# Nanobody substitutions against ALG13

The target is ALG13, a UDP-N-acetylglucosamine transferase subunit from Rhizobiaceae. The nanobody's site spans surface loops and adjoining strands and helices.

Target sequence: MIFVTVGSVMPFNRLIETMDRWAAARPEVKVFAQIGGGDEPHHMRWARSVTPAEFADLVAKSTIIVAHAGMGSIISAAEAGKTIVILPRFASLKEHTTDHQVHTAKRFMDRPGIHVAMSDNELPEAIDAAMSSVGAAHQLLPRTAPDAFVARIRAVLLSGASARQSNQS

Starting nanobody: EVQLVESGGGLVQAGGSLGLSCSASGLTFSDAWNGWYRQAPGKQREFVARISPDGHTGYADTVKGRFTISRDNAKNTVYLQMNSLKPEDTAVYYCSSDDRPLGEYWGQGTLVTVSS

Backbone model:
Amino acid sequence: MIFVTVGSVMPFNRLIETMDRWAAARPEVKVFAQIGGGDEPHHMRWARSVTPAEFADLVAKSTIIVAHAGMGSIISAAEAGKTIVILPRFASLKEHTTDHQVHTAKRFMDRPGIHVAMSDNELPEAIDAAMSSVGAAHQLLPRTAPDAFVARIRAVLLSGASARQSNQS
Amino acid sequence: EVQLVESGGGLVQAGGSLGLSCSASGLTFSDAWNGWYRQAPGKQREFVARISPDGHTGYADTVKGRFTISRDNAKNTVYLQMNSLKPEDTAVYYCSSDDRPLGEYWGQGTLVTVSS
């Protein structure tokens, strides 16, 4: 199962529409999307919001996570030992008040277990790469995130002022 | 209490057709994601077809063009029409219904045997 999350209430239709097309071409793959205030997809299951307990269960049951480039989603995936694909929100598209998620995405471009799509056109290939990497590395990864991996993510966040800008939503 | 019951399984010759149905009690299919899965002996259960609440369909590549999923909301029944059957379609066929991200319901299965 793929778990898709856009955060709490803000729509991210560029992510959801791209995922809906991806899921339509792969009907055998179960996809669940938390869509907030966004448009309703047709080829994947969805809810507008999930409780913290439901979120933890969806993360635990997922093969990969596909999310906005928010630090909450990245940290949650890392703590659960899950591979994540991120797509940043753009201020120019009125998806966010700033381009903070673009900076976050760029900082994680070369991190193991994190796949970055800088545009919706790149997202299908990033998802396919993430799915392949889980199949190849499943026997070598722990069930929970290694403390060193989580520490490296936190260190990237704290090395500059970007942590203060991370959650503009 | 939710119960799903498949019917229409049996023995059919290769190239033939067979129609499966799945009826529910305790669940309204029009509000749910409905699917068909199959399991051949010694193999994992595999996806066959799905239908969304708004009627969008999807198929496994191995059955696309030969199988058709449909739903009759008035009868609370999901169908699988299987045409141009092959020996590799031999399996136990299960219907599924899923109206929540954490809840799935399964029938007991109906056997389809395709002889060469």

Numbering runs sequentially along each chain, without an antibody scheme. At the start, binder Trp33 lies against the target stretch from His42 to Arg45, framework Phe47 covers target Pro27 and Glu28, and binder Asp98 and Glu104 form salt bridges with target Arg45 and Lys30, respectively.

Nothing here is measured experimentally; all structures and binding effects are computational predictions. Each candidate is made from and compared with the current lead, initially the starting nanobody.

## 1. Gly58Ser

Binder Gly58, in CDR2, grazes target Pro27. What does serine do here?

Result: The candidate underperforms severely in silico and is dropped. No reliable binding pose emerges, perhaps because the position needs glycine's small size or backbone freedom.

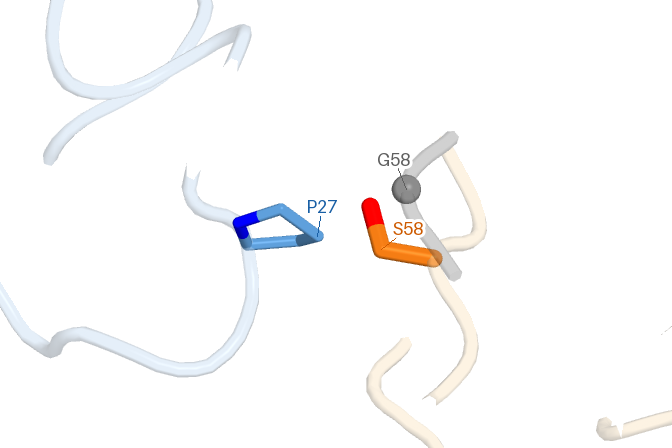
Gly58Ser near target Pro27, with the old side chain gray, the new one orange and target residues blue. In every panel, a dashed line is a polar contact in that particular model; the text follows the consensus of the predictions, so the two can differ.

## 2. His56Tyr

In CDR2, His56 rests against target His42 and His43. How does tyrosine compare?

Result: Tyrosine outperforms histidine in silico, and this candidate becomes the current lead. The partners are unchanged, so the larger ring may simply cover the target histidines better.

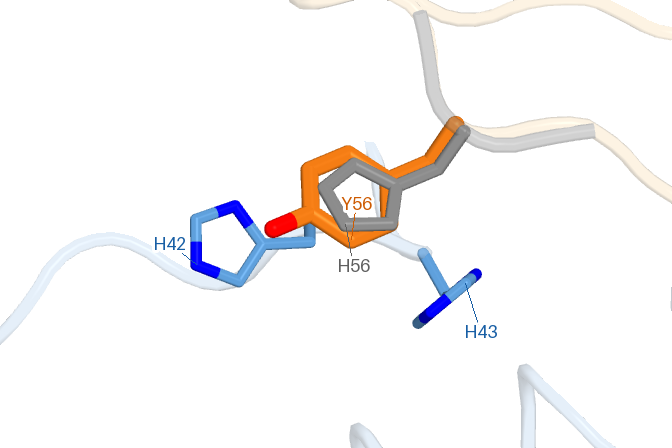
His56Tyr with target His42 and His43.

## 3. Pro101Val

Pro101 of CDR3 lies against target Phe32. What follows when valine replaces it?

Result: Predicted binding is essentially unchanged, and the current lead keeps proline. Valine makes no lasting target contact, suggesting that proline's contact contributes little.

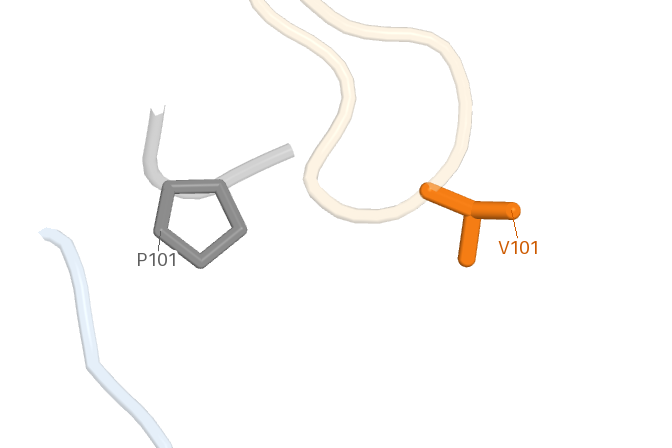
Pro101Val, with the old binder laid onto the new pose and no target residue close enough to draw.

## 4. Leu102Lys

Leu102, also in CDR3, sits against the target's helical Asp57 and Leu58. How does lysine fare?

Result: The candidate is expected to be a weaker binder, so leucine stays. Lysine finds no steady partner, and binder Arg100 now lies near the similarly charged target Lys30. Lost hydrophobic packing and charge repulsion may both contribute.

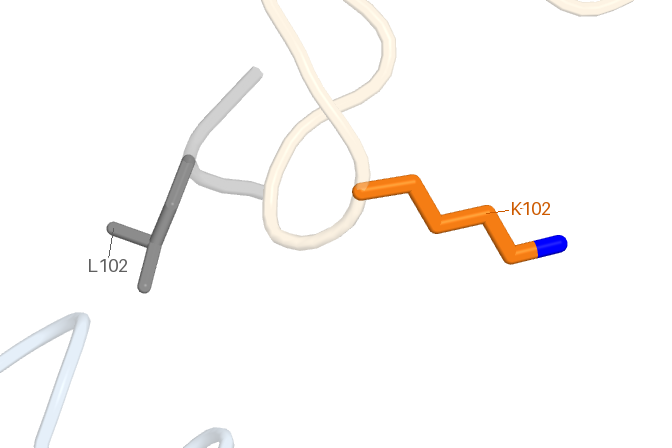
Leu102Lys, with the old binder laid onto the new pose and no target residue within drawing range.

## 5. Arg50Phe and Pro101Val

Arg50 of CDR2 hydrogen-bonds to the target backbone at Ala23, Pro27 and His43, leans on Pro27, and lies near the target's positive Arg45. Binder Pro101 meets target Phe32. What happens with phenylalanine at 50 and valine at 101?

Result: The pair underperforms by a wide margin in silico and is discarded. No dependable pose is found. Since Pro101Val alone is neutral, the likely cause is Arg50Phe, whose ring cannot supply arginine's hydrogen bonds.

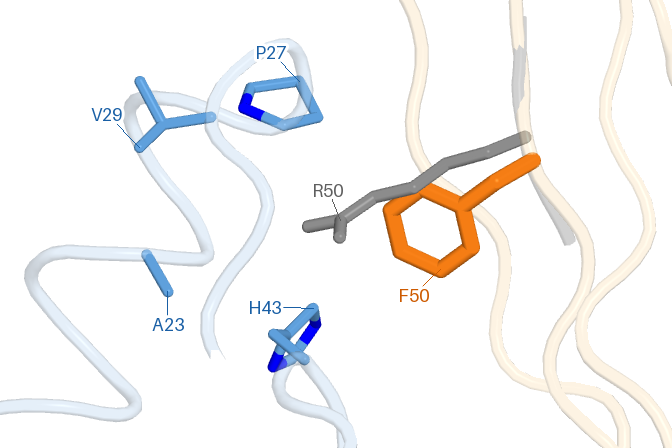
Arg50Phe with target Ala23, Pro27, Val29 and His43.

## 6. Trp33Asp and Tyr56Trp

Trp33 of CDR1 covers target His43, Met44 and Arg45, while binder Tyr56 meets target His42 and His43. What do aspartate at 33 and tryptophan at 56 produce?

Result: A much weaker binder is expected, and neither substitution is kept. Asp33 touches only target Arg45, while Trp56 contacts target Ala24, Pro27 and His43, hydrogen-bonding to the last. Losing the ring at 33 plausibly hurts, but the two effects are not separated.

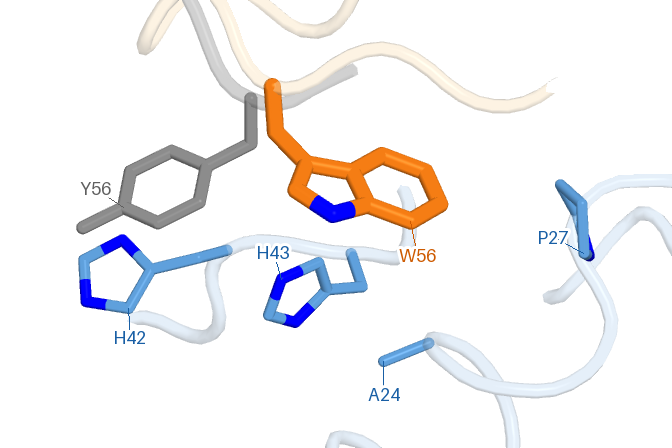
Tyr56Trp with target Ala24, Pro27, His42 and His43.

## 7. Asp54Val

Asp54 in CDR2 hydrogen-bonds to target His42. What is the effect of valine?

Result: This candidate underperforms in silico, leaving aspartate in place. Valine has no steady contact, although binder Tyr56 gains a hydrogen bond to target His42, binder Arg100 a backbone hydrogen bond to target Arg45, and binder Pro101 contact with target Leu58. These shifts do not explain the decline; a branched, hydrophobic residue may suit this loop poorly.

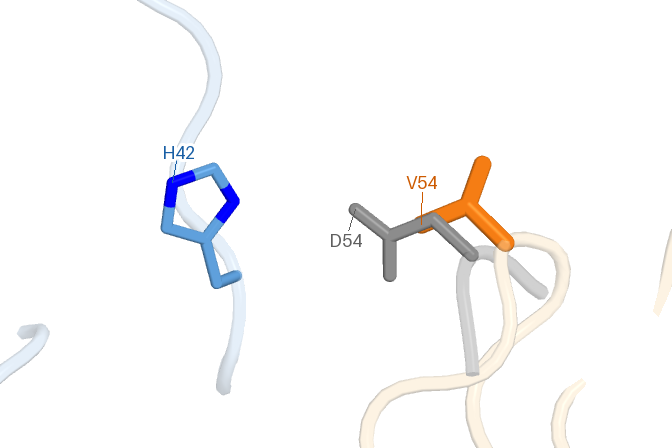
Asp54Val with target His42.

## 8. Asp98Leu

Asp98 of CDR3 lies against target Arg45 and forms a salt bridge with it. How does leucine compare?

Result: Leucine is expected to give a weaker binder and is not adopted. It still touches Arg45 but cannot form a salt bridge, suggesting that negative charge matters here.

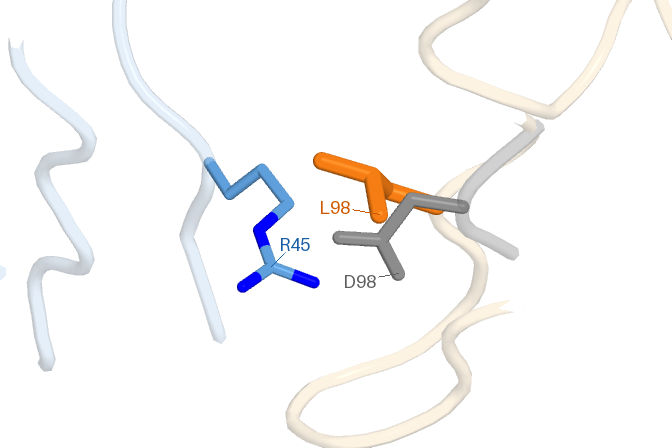
Asp98Leu with target Arg45.

## 9. Trp33Lys

Binder Trp33 spreads over target His43, Met44 and Arg45. What if it becomes lysine?

Result: In silico, the candidate falls far below the current lead, which stands. It cannot be placed confidently on the target. A flexible, positive chain is probably a poor replacement for a broad ring beside Arg45.

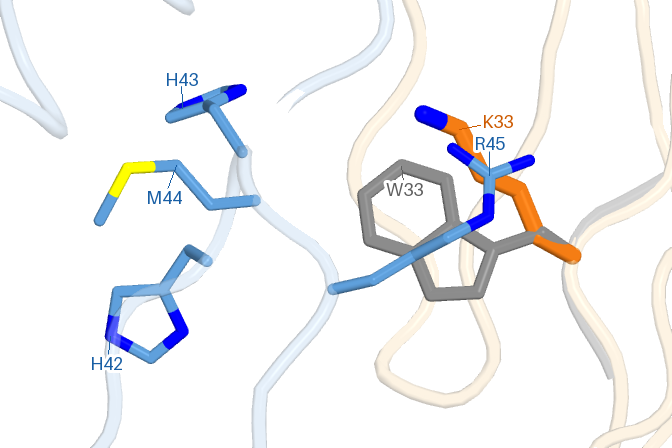
Trp33Lys laid onto the earlier design's pose, with target His42, His43, Met44 and Arg45.

## 10. Tyr59Phe

Tyr59 of CDR2 only brushes target Pro27. What does removing its hydroxyl do?

Result: The two designs perform about equally in silico, and tyrosine stays. Phenylalanine brushes Pro27 just as lightly, so the hydroxyl appears dispensable.

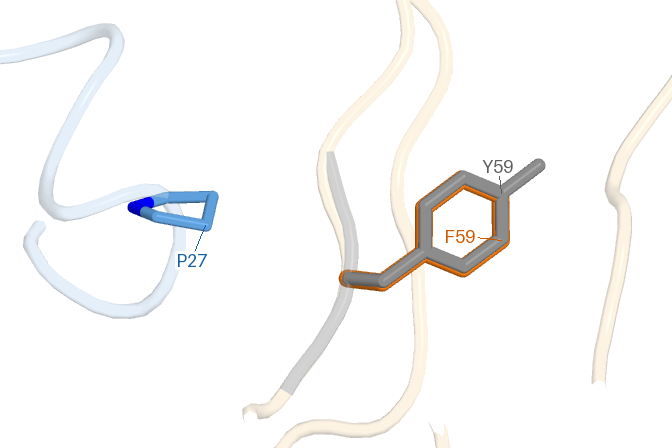
Tyr59Phe with target Pro27.

## 11. Trp33Ala and Tyr56Ile

Binder Trp33 contacts target His43, Met44 and Arg45, and binder Tyr56 contacts target His42 and His43. How do alanine and isoleucine, respectively, fare?

Result: The candidate is expected to be a far weaker binder and is set aside. It has no trustworthy pose. Removing both rings probably strips packing from this stretch of the target, though each substitution's share is unknown.

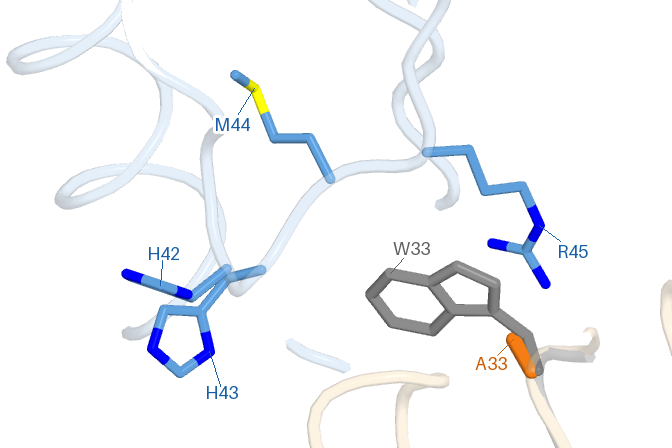
Trp33Ala laid onto the earlier design's pose, with target His42, His43, Met44 and Arg45.

## 12. Trp33Phe

What happens when phenylalanine takes over from binder Trp33 against target His43, Met44 and Arg45?

Result: Phenylalanine underperforms in silico, though less severely than lysine, and tryptophan remains. The new ring reaches the same target residues. An aromatic face seems to preserve the arrangement, while tryptophan's larger surface probably fills it better.

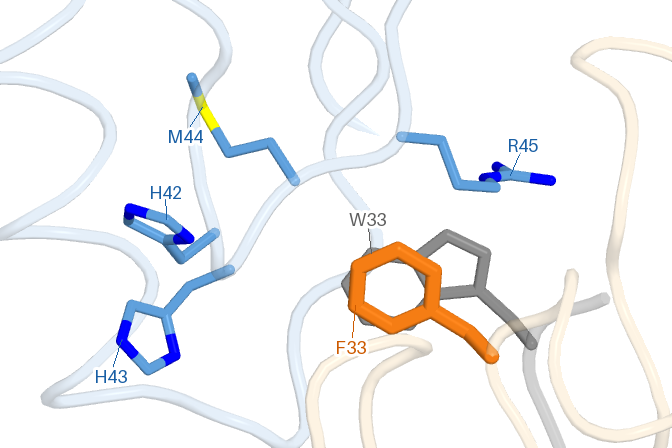
Trp33Phe with target His42, His43, Met44 and Arg45.

## 13. Asp99Tyr and Pro101Val

In CDR3, Asp99 has no steady target partner, and Pro101 touches target Phe32. What comes of tyrosine at 99 with valine at 101?

Result: The pair outperforms the current lead in silico, and both substitutions are carried forward. Tyr99 only grazes target Arg45, but Val101 now nestles among target Phe32, Val50, Glu54 and Leu58. The salt bridges from binder Asp98 to target Arg45 and from binder Glu104 to target Lys30 are lost. Because Pro101Val alone is neutral, Tyr99 may help seat valine in this largely hydrophobic patch, although Asp99Tyr is not tested alone.

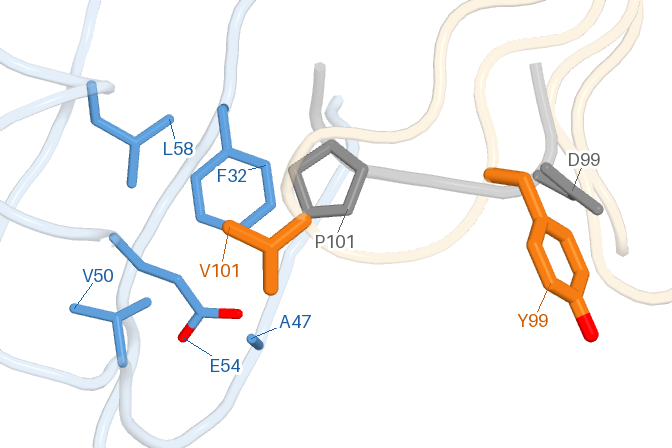
Pro101Val and Asp99Tyr with target Phe32, Ala47, Val50, Glu54 and Leu58.

## 14. Asp98Gln

Binder Asp98 now forms a salt bridge with target Lys30 while resting against target Arg45. What does glutamine change?

Result: A weaker binder is expected, so aspartate is retained. Glutamine touches and hydrogen-bonds to Arg45, and binder Glu104 regains its bridge to Lys30. As with leucine, a neutral residue seems less suited to these basic neighbours.

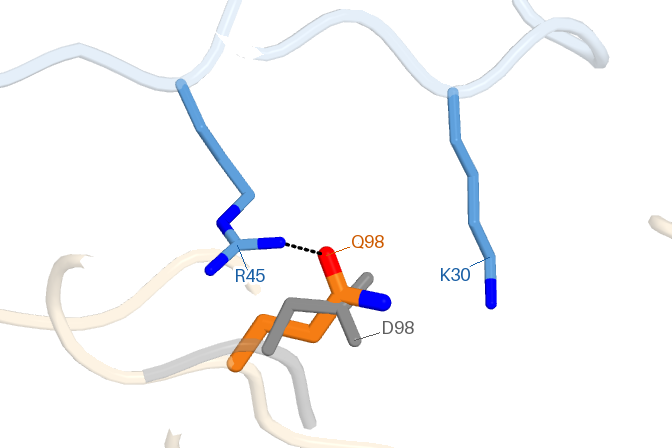
Asp98Gln with target Lys30 and Arg45.

## 15. Asp54Gly

Binder Asp54 hydrogen-bonds to target His42. What happens when glycine replaces it?

Result: Predicted binding holds about level, and the current lead is unchanged. Glycine makes no steady contact, so the hydrogen bond appears expendable. Valine's earlier penalty more likely reflects its shape or hydrophobicity.

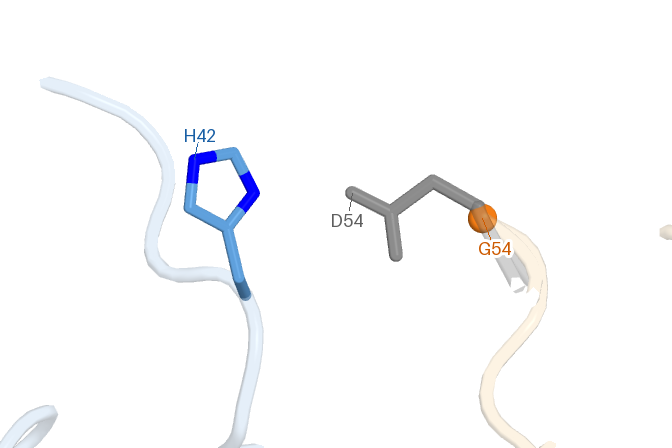
Asp54Gly with target His42.

## 16. Gly103Ser

Gly103 of CDR3 makes glancing contact with target Arg45. How does serine fare?

Result: The candidate roughly ties in silico and is not carried forward. Serine has no steady partner. Binder Glu104 regains its bridge to target Lys30, while binder Val101 and Leu102 lose contact with target Val50 and Glu54, respectively; these shifts may cancel.

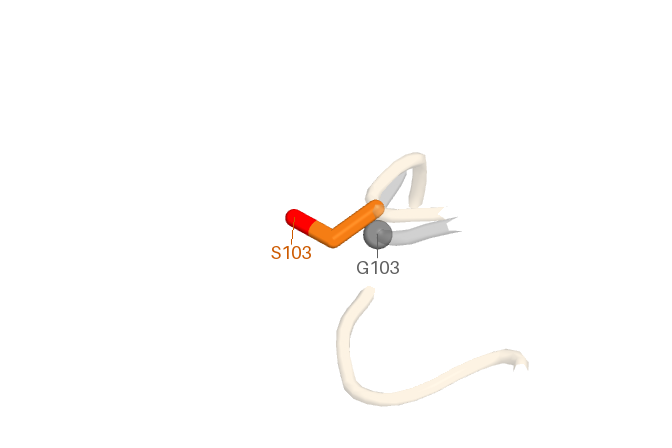
Gly103Ser, with no target residue close enough to draw.

## 17. Asn34Met

Asn34 follows Trp33 in CDR1 and makes no sustained target contact. What does methionine do here?

Result: This candidate is expected to be a stronger binder and becomes the current lead. Methionine also lacks a steady target partner. Binder Asp98 gains packing against target Lys30, binder Glu104 bridges to that lysine again, and binder Asp54 loses its hydrogen bond to target His42. The benefit is presumably indirect, perhaps through better support of the binding loops.

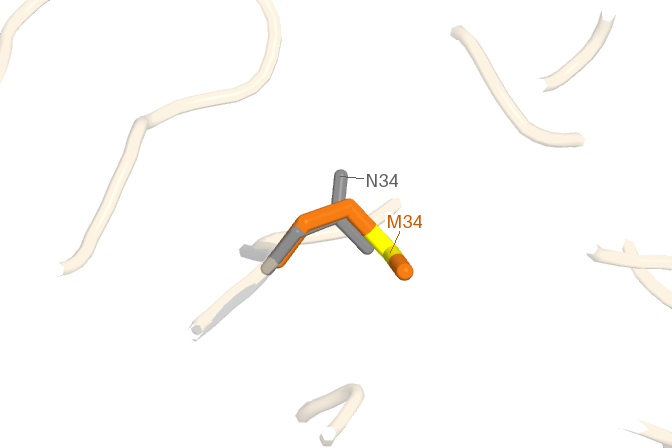
Asn34Met, with no target residue near enough to show.

## 18. Asp98Tyr and Val101Trp

Binder Asp98 touches target Lys30 and Arg45, forming a salt bridge with the lysine. Binder Val101 sits among target Phe32, Val50, Glu54 and Leu58 and makes a backbone hydrogen bond to Arg45. What follows from tyrosine at 98 and tryptophan at 101?

Result: The candidate underperforms heavily in silico, and neither substitution is kept. No convincing pose emerges. Lost charge at 98, crowding at 101, or both could be responsible.

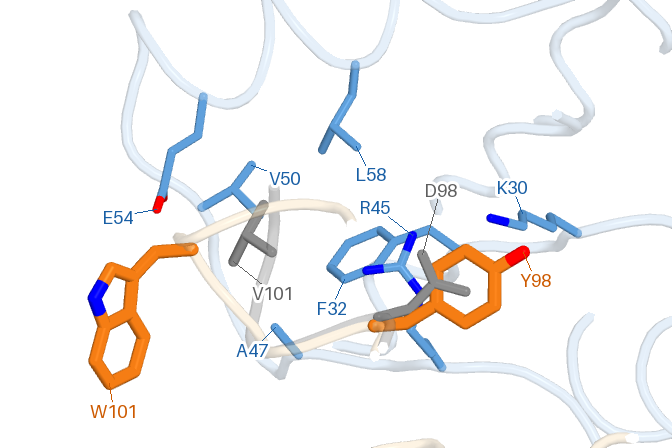
Val101Trp and Asp98Tyr laid onto the earlier design's pose, with target Lys30, Phe32, Arg45, Ala47, Val50, Glu54 and Leu58.

## What this target wants from a binder

The best design overall is candidate 17, carrying Asn34Met, His56Tyr, Asp99Tyr and Pro101Val. It is expected to be a much stronger binder than the starting nanobody, and its interface is predicted with confidence.

Final nanobody: EVQLVESGGGLVQAGGSLGLSCSASGLTFSDAWMGWYRQAPGKQREFVARISPDGYTGYADTVKGRFTISRDNAKNTVYLQMNSLKPEDTAVYYCSSDYRVLGEYWGQGTLVTVSS

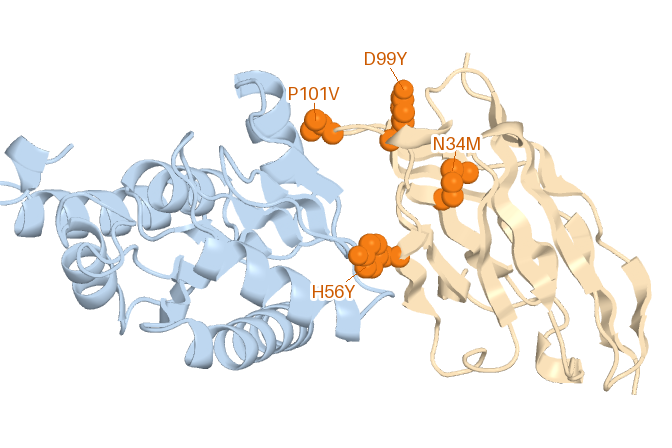
The final complex, with the target pale blue, the binder pale orange and side chains that differ from the start as orange spheres.

The predictions favor aromatic cover for the target's His42 to Arg45 stretch, supplied by binder Trp33 and Tyr56. Beside it, they favor arginine at binder position 50 to hydrogen-bond with the target backbone, while binder Phe47 covers target Pro27 and Glu28.

In CDR3, they favor a negative charge at 98, facing target Lys30 and Arg45, with binder Glu104 also pairing with the lysine. Binder Arg100 and Val101 add backbone hydrogen bonds to target Arg45. Aliphatic side chains at binder positions 101 and 102 suit the patch around target Phe32 and Leu58, though valine's predicted gain appears only together with Tyr99. Binder Met34 seems to help without steady target contact.

The predictions argue against shrinking or charging binder Trp33, neutralizing Asp98, or placing phenylalanine at 50, valine at 54, serine at 58 or lysine at 102.